Editing a minibinder against a lipocalin-like protein

The target is a lipocalin-like domain-containing protein from Rachicladosporium: MAVPLTTNAQNFSGTYTMNKTLGDSSDEMLKMQNIGWIVRKVIANSAVTTTLKQYTDDKGLQKIDLEQLSTGGMKTDEERFLDWEWRDTTDKVWGKVKGRARLIKVDTITDPYLKEGWSQDCLEGEVLENEIESLTEGWKVLQIWGFAEVDGKRRQVRRVRCNKDKKELKIRLVYDWQA

The starting binder is: DEELFKAFIAMLIDIIRADGGDSEEDYEEALKVFRLYFENVVDGDEDDDELEKELIELFREKFEEWKKSQ

Predicted starting complex, target first:
């Protein structure tokens, strides 16, 4: 189903399913991140549902809580703090990383790939910027989350750039509204 | 429960078969994936070590069956 017009960067809340037909494969990017071939195949063959809850906590900090369910009942929970402060964590797949997030205006984006393709509400409002760096493997990721018309429907889109050494990969991920 | 884990093992074997993997390295990589999955699903429940051991033995058995069918 199409993402409702009431859903935007100020309220990502909802349940989404990854659309692997409309989205790009992440396999080469995962390979750049030193993810082993079996993990990459499991990811490629897994259905992914993500539930987002965006809110402001009792200290005034805007947050997004993310619950991801994958094939076989695998569940991951993540927190996004929209204060642009680095926080370290250890992920069972990606290892030691640091990340930060914030809402930004599209016109502040400098990379043309990350800047393009957003719906008018994103252009007039904001998009989510996530920056993640590996503390051990040398890669850096910048993601922009927003909404776009893809194949005739408004969908959640994530435009992702990964850099490692002199290599750079850019992909677009697409998520469909479930509820 | 145990049927969920057996289905995951079957998926791992299917992935290995589709790629033609039959080395001990392939087994060890897949075992690492299974252990991560197991830890995620059980989330620290009691008596998990014995169930995990039984499932790893089953996984090894299925891998050896694949190797013999080559």
């Amino acid at each position: 189903m199409a993402v409702p017009l009431t859903t935007n960067a100020q309220n990502f809340s909802g349940t989404y399913t990854m659309n692997k037909t409309l989205g790009d494969s992440s396999d080469e990017m995962l390979k750049m991140q030193n993810i082993g071939w079996i993990v990459r195949k499991v990811i490629a063959n897994s259905a992914v549902t993500t539930t987002l809850k965006q809110y402001t906590d009792d200290k005034g900090l805007q947050k997004i809580d993310l619950e991801q369910l994958s094939t076989g009942g695998m569940k991951t929970d993540e927190e996004r703090f929209l204060d642009w402060e680095w926080r370290d964590t250890t992920d069972k797949v990606w290892g030691k990383v640091k990340g930060r997030a914030r809402l930004i205006k599209v016109d502040t984006i400098t990379d043309p790939y990350l800047k393009e393709g957003w719906s008018q509400d994103c252009l007039e409002g904001e998009v989510l910027e996530n920056e993640i760096e590996s503390l051990t493997e040398g890669w850096k990721v910048l993601q922009i989350w927003g909404f776009a018309e893809v194949d005739g429907k408004r969908r959640q889109v994530r435009r992702v750039r990964c850099n490692k050494d002199k290599k750079e990969l850019k992909i677009r991920l697409v998520y469909d509204w479930q509820a | 429960d145990e049927e969920l884990f057996k289905a995951f093992i079957a998926m791992l074997i299917d992935i290995i078969r589709a790629d033609g993997g039959d080395s001990e390295e392939d087994y060890e990589e897949a075992l690492k994936v299974f252990r991560l999955y197991f830890e995620n699903v059980v989330d620290g429940d009691e008596d998990d070590d014995e169930l995990e051991k039984e499932l790893i033995e089953l996984f090894r058995e299925k891998f050896e069956e694949w190797k013999k069918s080559q």

Nothing here is measured in a lab; structures and outcomes alike are computed predictions.

Would the binder with L36K hold the target less well than the starting design? Prediction: yes, less well. L36, in the binder's second helix, rests against target K92, while the new lysine hardly reaches it. Leucine can pack along a lysine's hydrocarbon stem, whereas a second positive charge is probably repelled. The starting design stays as the current lead.

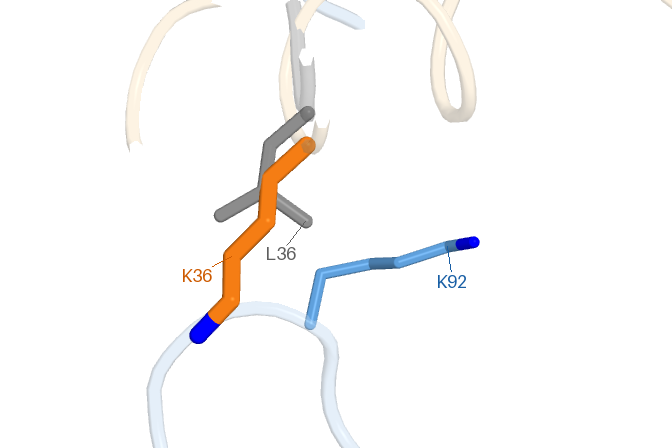
L36K beside target K92, with the old side chain in gray, the new one in orange and target residues in blue. Only one of the repeated predictions is pictured each time, with dashes for its possible hydrogen bonds; the description keeps to bonds found in a majority of the models.

Does L4V make the binder bind better? Prediction: no, binding stays about the same. L4, early in the first helix, lies against target loop residue G72, which the shorter valine only grazes. Binder D26 also picks up contact with target W37. Either the G72 contact matters little or the changes cancel, and the edit is not kept.

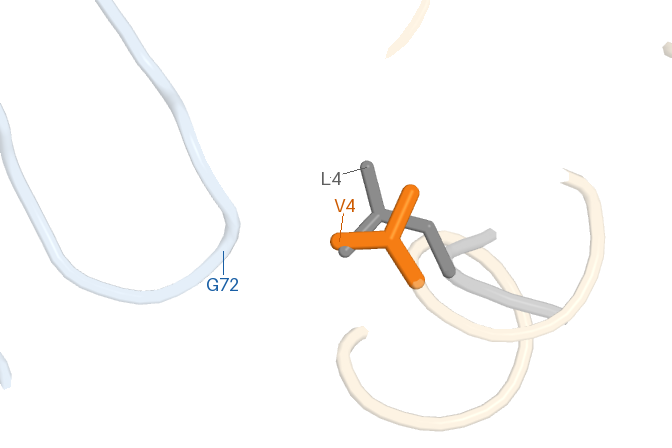
L4V near target G72.

After L4F/D26E/E29L, does the binder hold the target more or less tightly? Prediction: much less tightly, it seems. Beforehand, L4 meets target G72, and in the second helix D26 brushes target W37 and I38 while E29 brushes I38. The candidate cannot be placed reliably on the target, so there are no new contacts to read, and no single edit can be blamed.

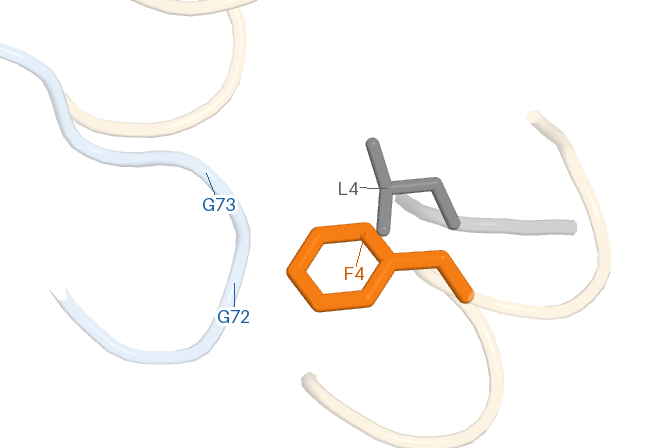
L4F with target G72 and G73.

What does F5A/Y37W/E46P do to target engagement? Prediction: probably weaker engagement. Binder Y37, in the second helix, hydrogen-bonds to the backbone of target G72 and packs against G72 and M74. Tryptophan keeps both G72 interactions but loses M74, while binder D26 gains contact with target W37. Positions 5 and 46 make no lasting target contact, yet removing a large hydrophobic group or putting proline in the third helix could disturb the binder's own fold. The cause remains open.

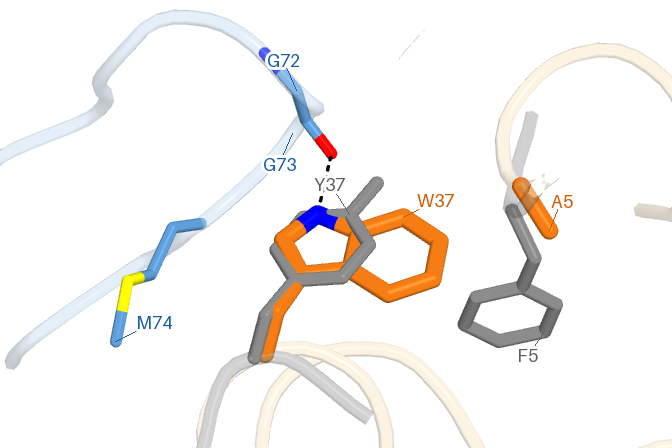
Y37W and F5A, with target G72, G73 and M74.

Is K68A a favourable change for binding? Prediction: neutral, neither favourable nor harmful. Neither lysine nor alanine engages the target from this spot near the end of the third helix. Binder N40 adds packing against target K75 without evident benefit, and the current lead stands.

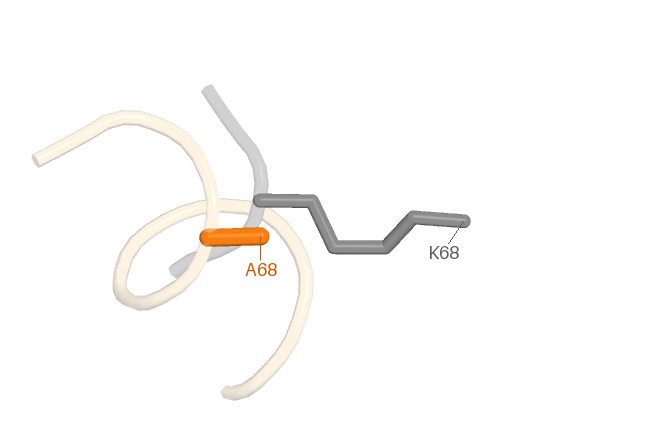
K68A, with no target residue close enough to be drawn.

Would L4R/I15F bind less well than the current lead? Prediction: no, it would bind better. In the first helix, I15 packs against W37, K41 and V42 on a target helix. Phenylalanine gives up W37, keeps K41 and V42, and reaches N45, while arginine at position 4 only skims target G72. The ring's reach along the helix is a plausible source of the gain, though the edits are not tested apart. This candidate becomes the current lead.

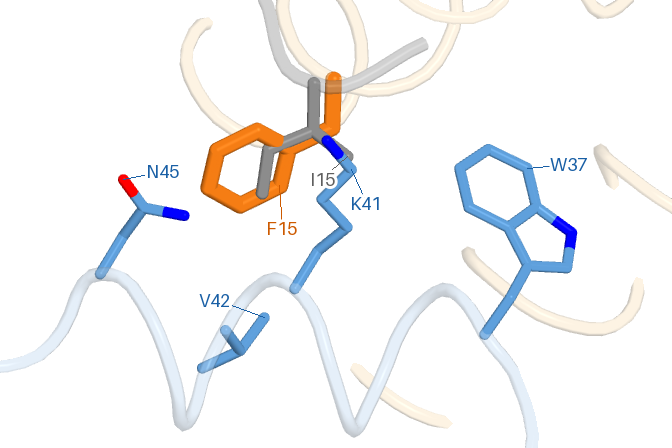
I15F with target W37, K41, V42 and N45.

Does M11F/D19G improve binding? Prediction: no, it binds far worse. Both positions lie in the first helix, where M11 has only glancing contact with target V42 and D19 leans on target W37. No dependable bound arrangement emerges for the candidate. One possibility is crowding, since F11 would sit one helical turn from the binder's F15, but the contacts cannot settle this.

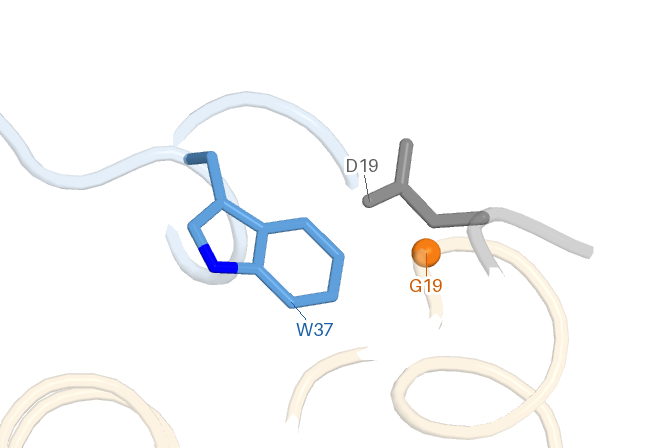
D19G beside target W37.

With A30P/Y37K, is the hold on the target tighter or looser? Prediction: far looser, apparently. In the current lead, A30 sits against target I38 and Y37 spans target G72 and M74; the candidate has no trustworthy placement. Proline in the middle of the second helix removes a backbone hydrogen bond, and lysine lacks tyrosine's flat packing surface. Either could account for the loss.

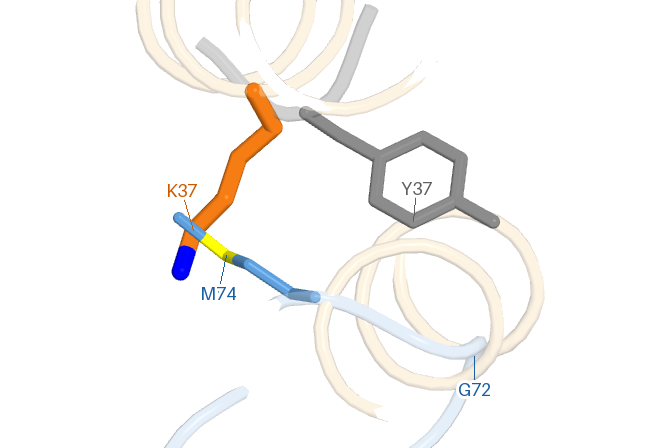
Y37K with target G72 and M74, the variant laid onto the earlier design's pose.

What follows for engagement from E29I? Prediction: probably much weaker engagement. In the current lead, binder E29 packs against target G36 and I38 and hydrogen-bonds to the backbone of target W37. With isoleucine, the model finds no convincing complex. Glutamate can accept a hydrogen bond from an exposed backbone NH near the start of a helix, and isoleucine cannot, which may explain why one edit costs so much.

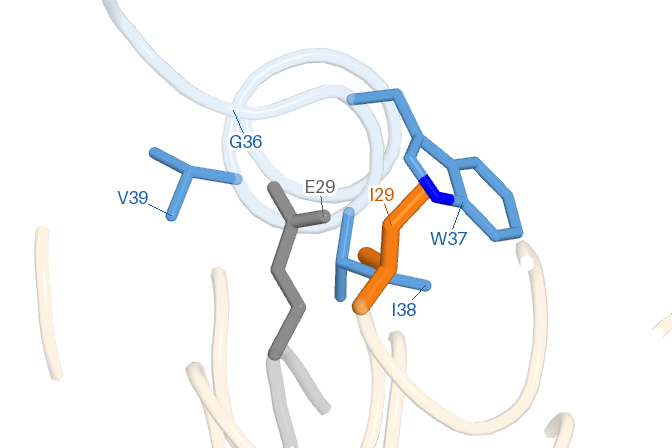
E29I with target G36, W37, I38 and V39, the variant laid onto the earlier design's pose.

Could D19E/A30M/Y37E be a favourable change? Prediction: no, strongly unfavourable. The original residues touch target W37, target I38 and the target's G72 and M74, respectively, and after the edits the binder's position is too uncertain to read. Methionine may be too large where alanine fits, and glutamate offers charge where a ring covered methionine, but their effects cannot be separated.

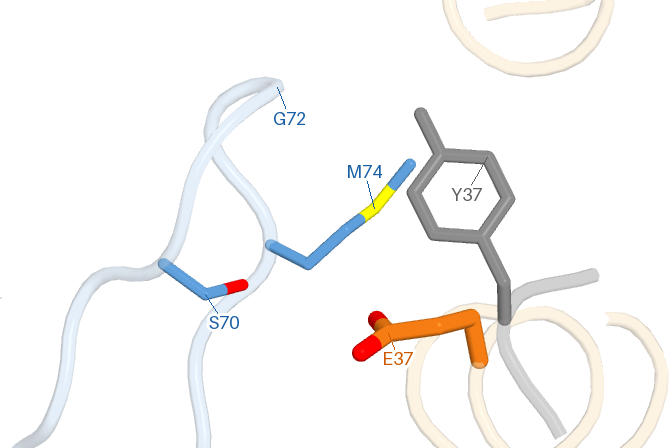
Y37E with target S70, G72 and M74.

Would M11F/F15I/I16L bind less well than the current lead? Prediction: no, it would bind better. Where M11 only grazes target V42, F11 packs against V42 and N45. Position 15, back to isoleucine, releases N45 but holds target K41 and V42. L16 settles against target W37 and I38, which I16 merely brushes, although binder V33 loses its contact with I38.

In effect, the ring moves one turn along the first helix. M11F is tolerated in this company, consistent with room for only one ring between positions 11 and 15, though the credit belongs to the set. All three edits carry forward into the new lead.

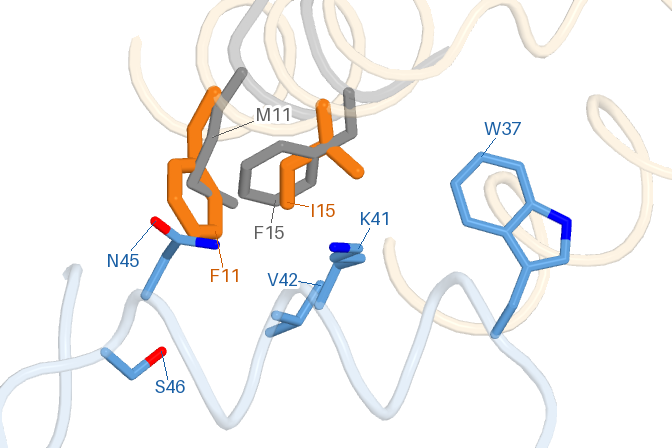
F15I and M11F with target W37, K41, V42, N45 and S46.

Does F11V/Y37Q strengthen binding? Prediction: no, it binds far worse. Valine loses the hold that F11 has on target V42 and N45. Glutamine still touches target M74, but its backbone hydrogen bond and packing shift from G72 to G73. Binder N40 also loses M74, and V33 regains target I38. Removing two rings probably leaves too little packing, even with a hydrogen bond in place.

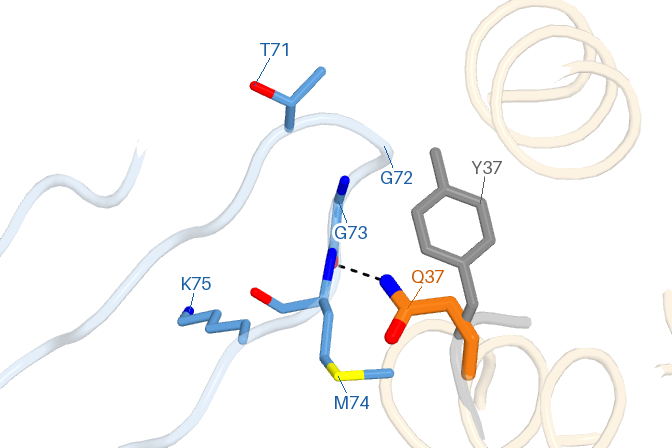
Y37Q with target T71, G72, G73, M74 and K75.

After D19G alone, does the binder hold on more or less tightly? Prediction: more tightly, it seems. D19 packs against target W37 and forms a salt bridge with target K41; glycine has no such bridge and hardly touches W37. The lost contacts do not explain a gain. Perhaps the exposed bridge is worth little and glycine lets the end of the first helix relax. The earlier loss with M11F/D19G evidently depends on context, and this candidate becomes the current lead.

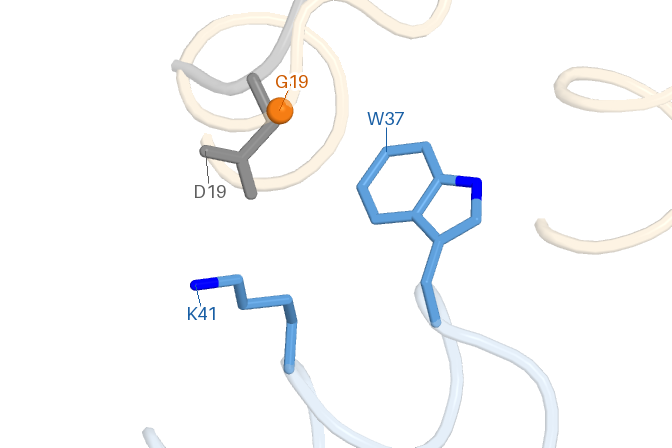
D19G with target W37 and K41.

How does L12D/L16I/A30I affect engagement? Prediction: probably much weaker engagement. Aspartate at position 12 loses leucine's light touch on target V42, and I16 keeps target I38 but lets go of W37. I30 meets I38 as alanine does. New packing of binder D26 on target I38 and binder N40 on target K75 does not compensate. A charge among the first helix's hydrophobic residues is a reasonable suspect, but it is not tested alone.

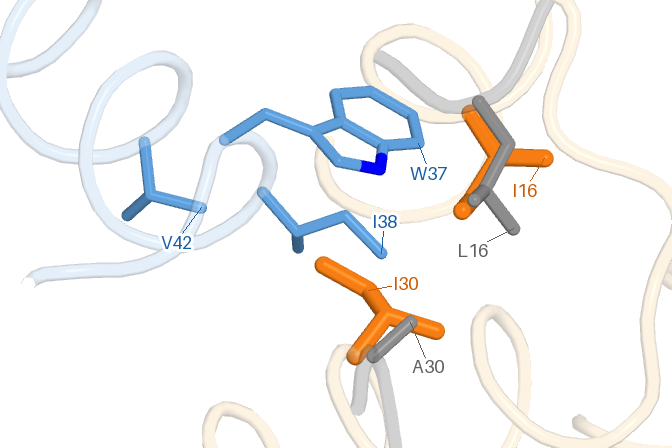
L16I and A30I with target W37, I38 and V42.

Is Y37W/K53A/L55M favourable for binding? Prediction: neutral. Tryptophan reproduces tyrosine's hydrogen bond to the target G72 backbone and its packing on G72 and M74. Positions 53 and 55, in the third helix, have no stable target contact before or after. One aromatic hydrogen-bond donor seems able to stand in for another, and the current lead stays.

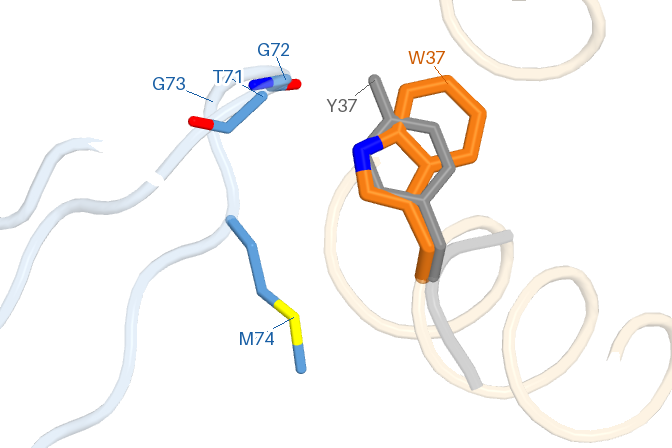
Y37W with target T71, G72, G73 and M74.

Would Y37W/E57G/E61Q bind less well than the current lead? Prediction: no, about as well. The tryptophan keeps both interactions with target G72 but loses M74, and the two third-helix positions stay off the interface. Losing that M74 contact is thus not necessarily costly, which points toward F5A or E46P in the earlier drop. Nothing is carried forward.

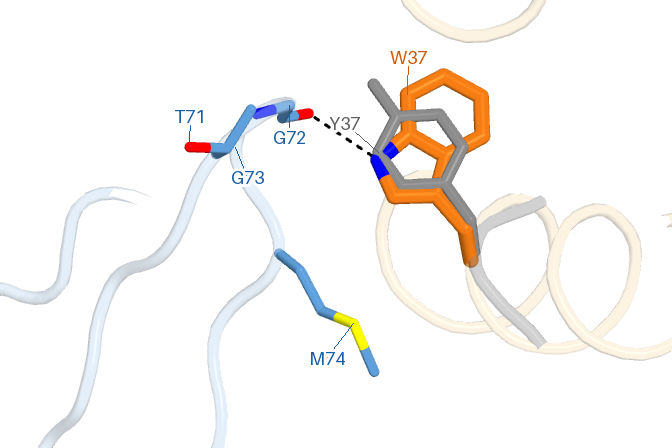
Y37W beside target T71, G72, G73 and M74.

Does Y37W/K53A make binding better? Prediction: no, it stays about the same. The tryptophan bonds to the target G72 backbone and packs on G72 and M74, as tyrosine does, while position 53 remains clear of the target. The larger ring appears to add nothing, and the current lead keeps Y37.

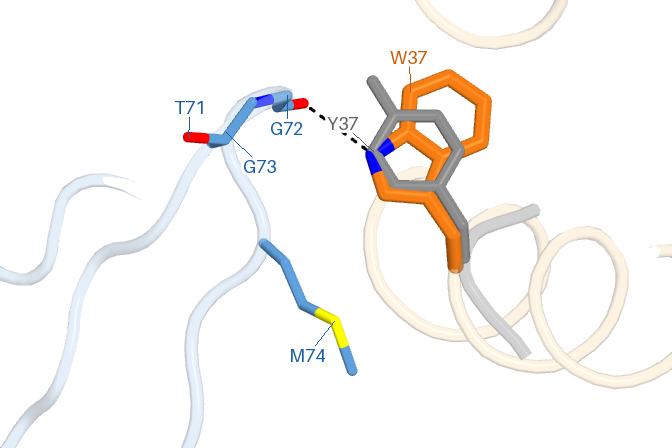
Y37W near target T71, G72, G73 and M74.

After E29R/L36Y/Y37W, is binding tighter or looser? Prediction: looser, it seems. Arginine at position 29 only grazes target I38, as glutamate does in this lead. Y36 keeps leucine's contact with target K92 and adds M74, and the tryptophan preserves tyrosine's contacts. The contacts therefore do not explain the decline. Since Y37W appears in three neutral candidates, suspicion falls on the charge reversal at 29, the bulk at 36, or their combination with it.

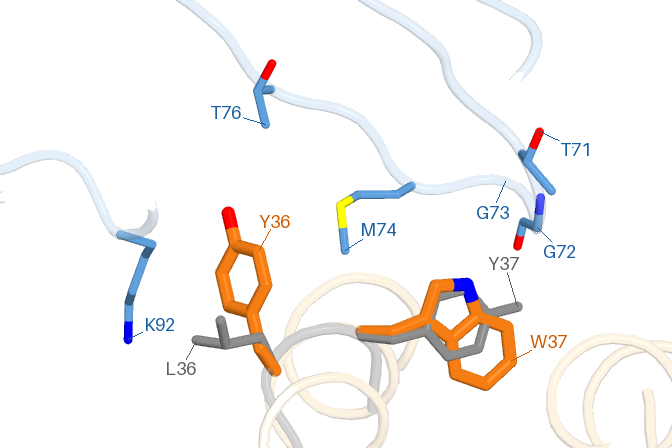
Y37W and L36Y with target T71, G72, G73, M74, T76 and K92.

The best design overall carries L4R/M11F/I16L/D19G relative to the start. It has a confidently modelled interface and is predicted to bind far better than the starting binder: DEERFKAFIAFLIDILRAGGGDSEEDYEEALKVFRLYFENVVDGDEDDDELEKELIELFREKFEEWKKSQ

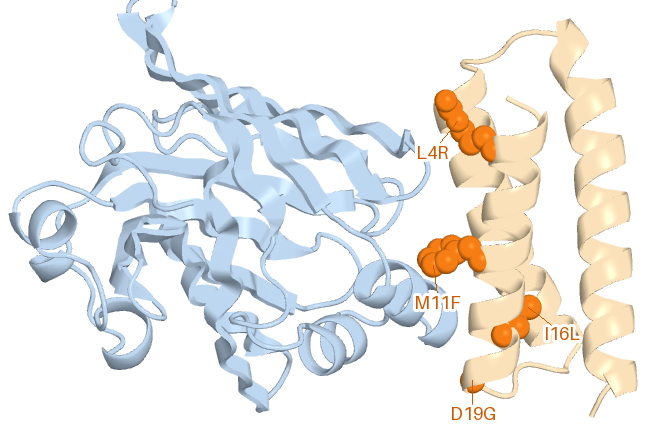
The whole final complex, with the target pale blue, the binder pale orange and side chains that differ from the start as orange spheres.

What does this target want from a binder? Along its helix from W37 to N45, the predictions favor closely fitted hydrophobic side chains: binder F11 on V42 and N45, I15 on K41 and V42, L16 on W37 and I38, a small A30 on I38, and V33 on V42. Binder D26 adds packing and a hydrogen bond to target W37, and glycine is preferred to aspartate at binder position 19 in this setting.

At the target's G72 to K75 stretch, the predictions favor an aromatic hydrogen-bond donor at binder position 37, either tyrosine or tryptophan. Binder N40 packs on target M74 and bonds to the K75 backbone, and an uncharged L36 suits target K92. Third-helix edits offer no predicted gain.

The clearest edits to avoid are L36K and E29I, each predicted to weaken binding alone. With less certainty, because they come in combinations, the predictions also disfavor phenylalanines at both 11 and 15, a charge at 12, proline or bulk at 30, and losing the ring at 11 or 37.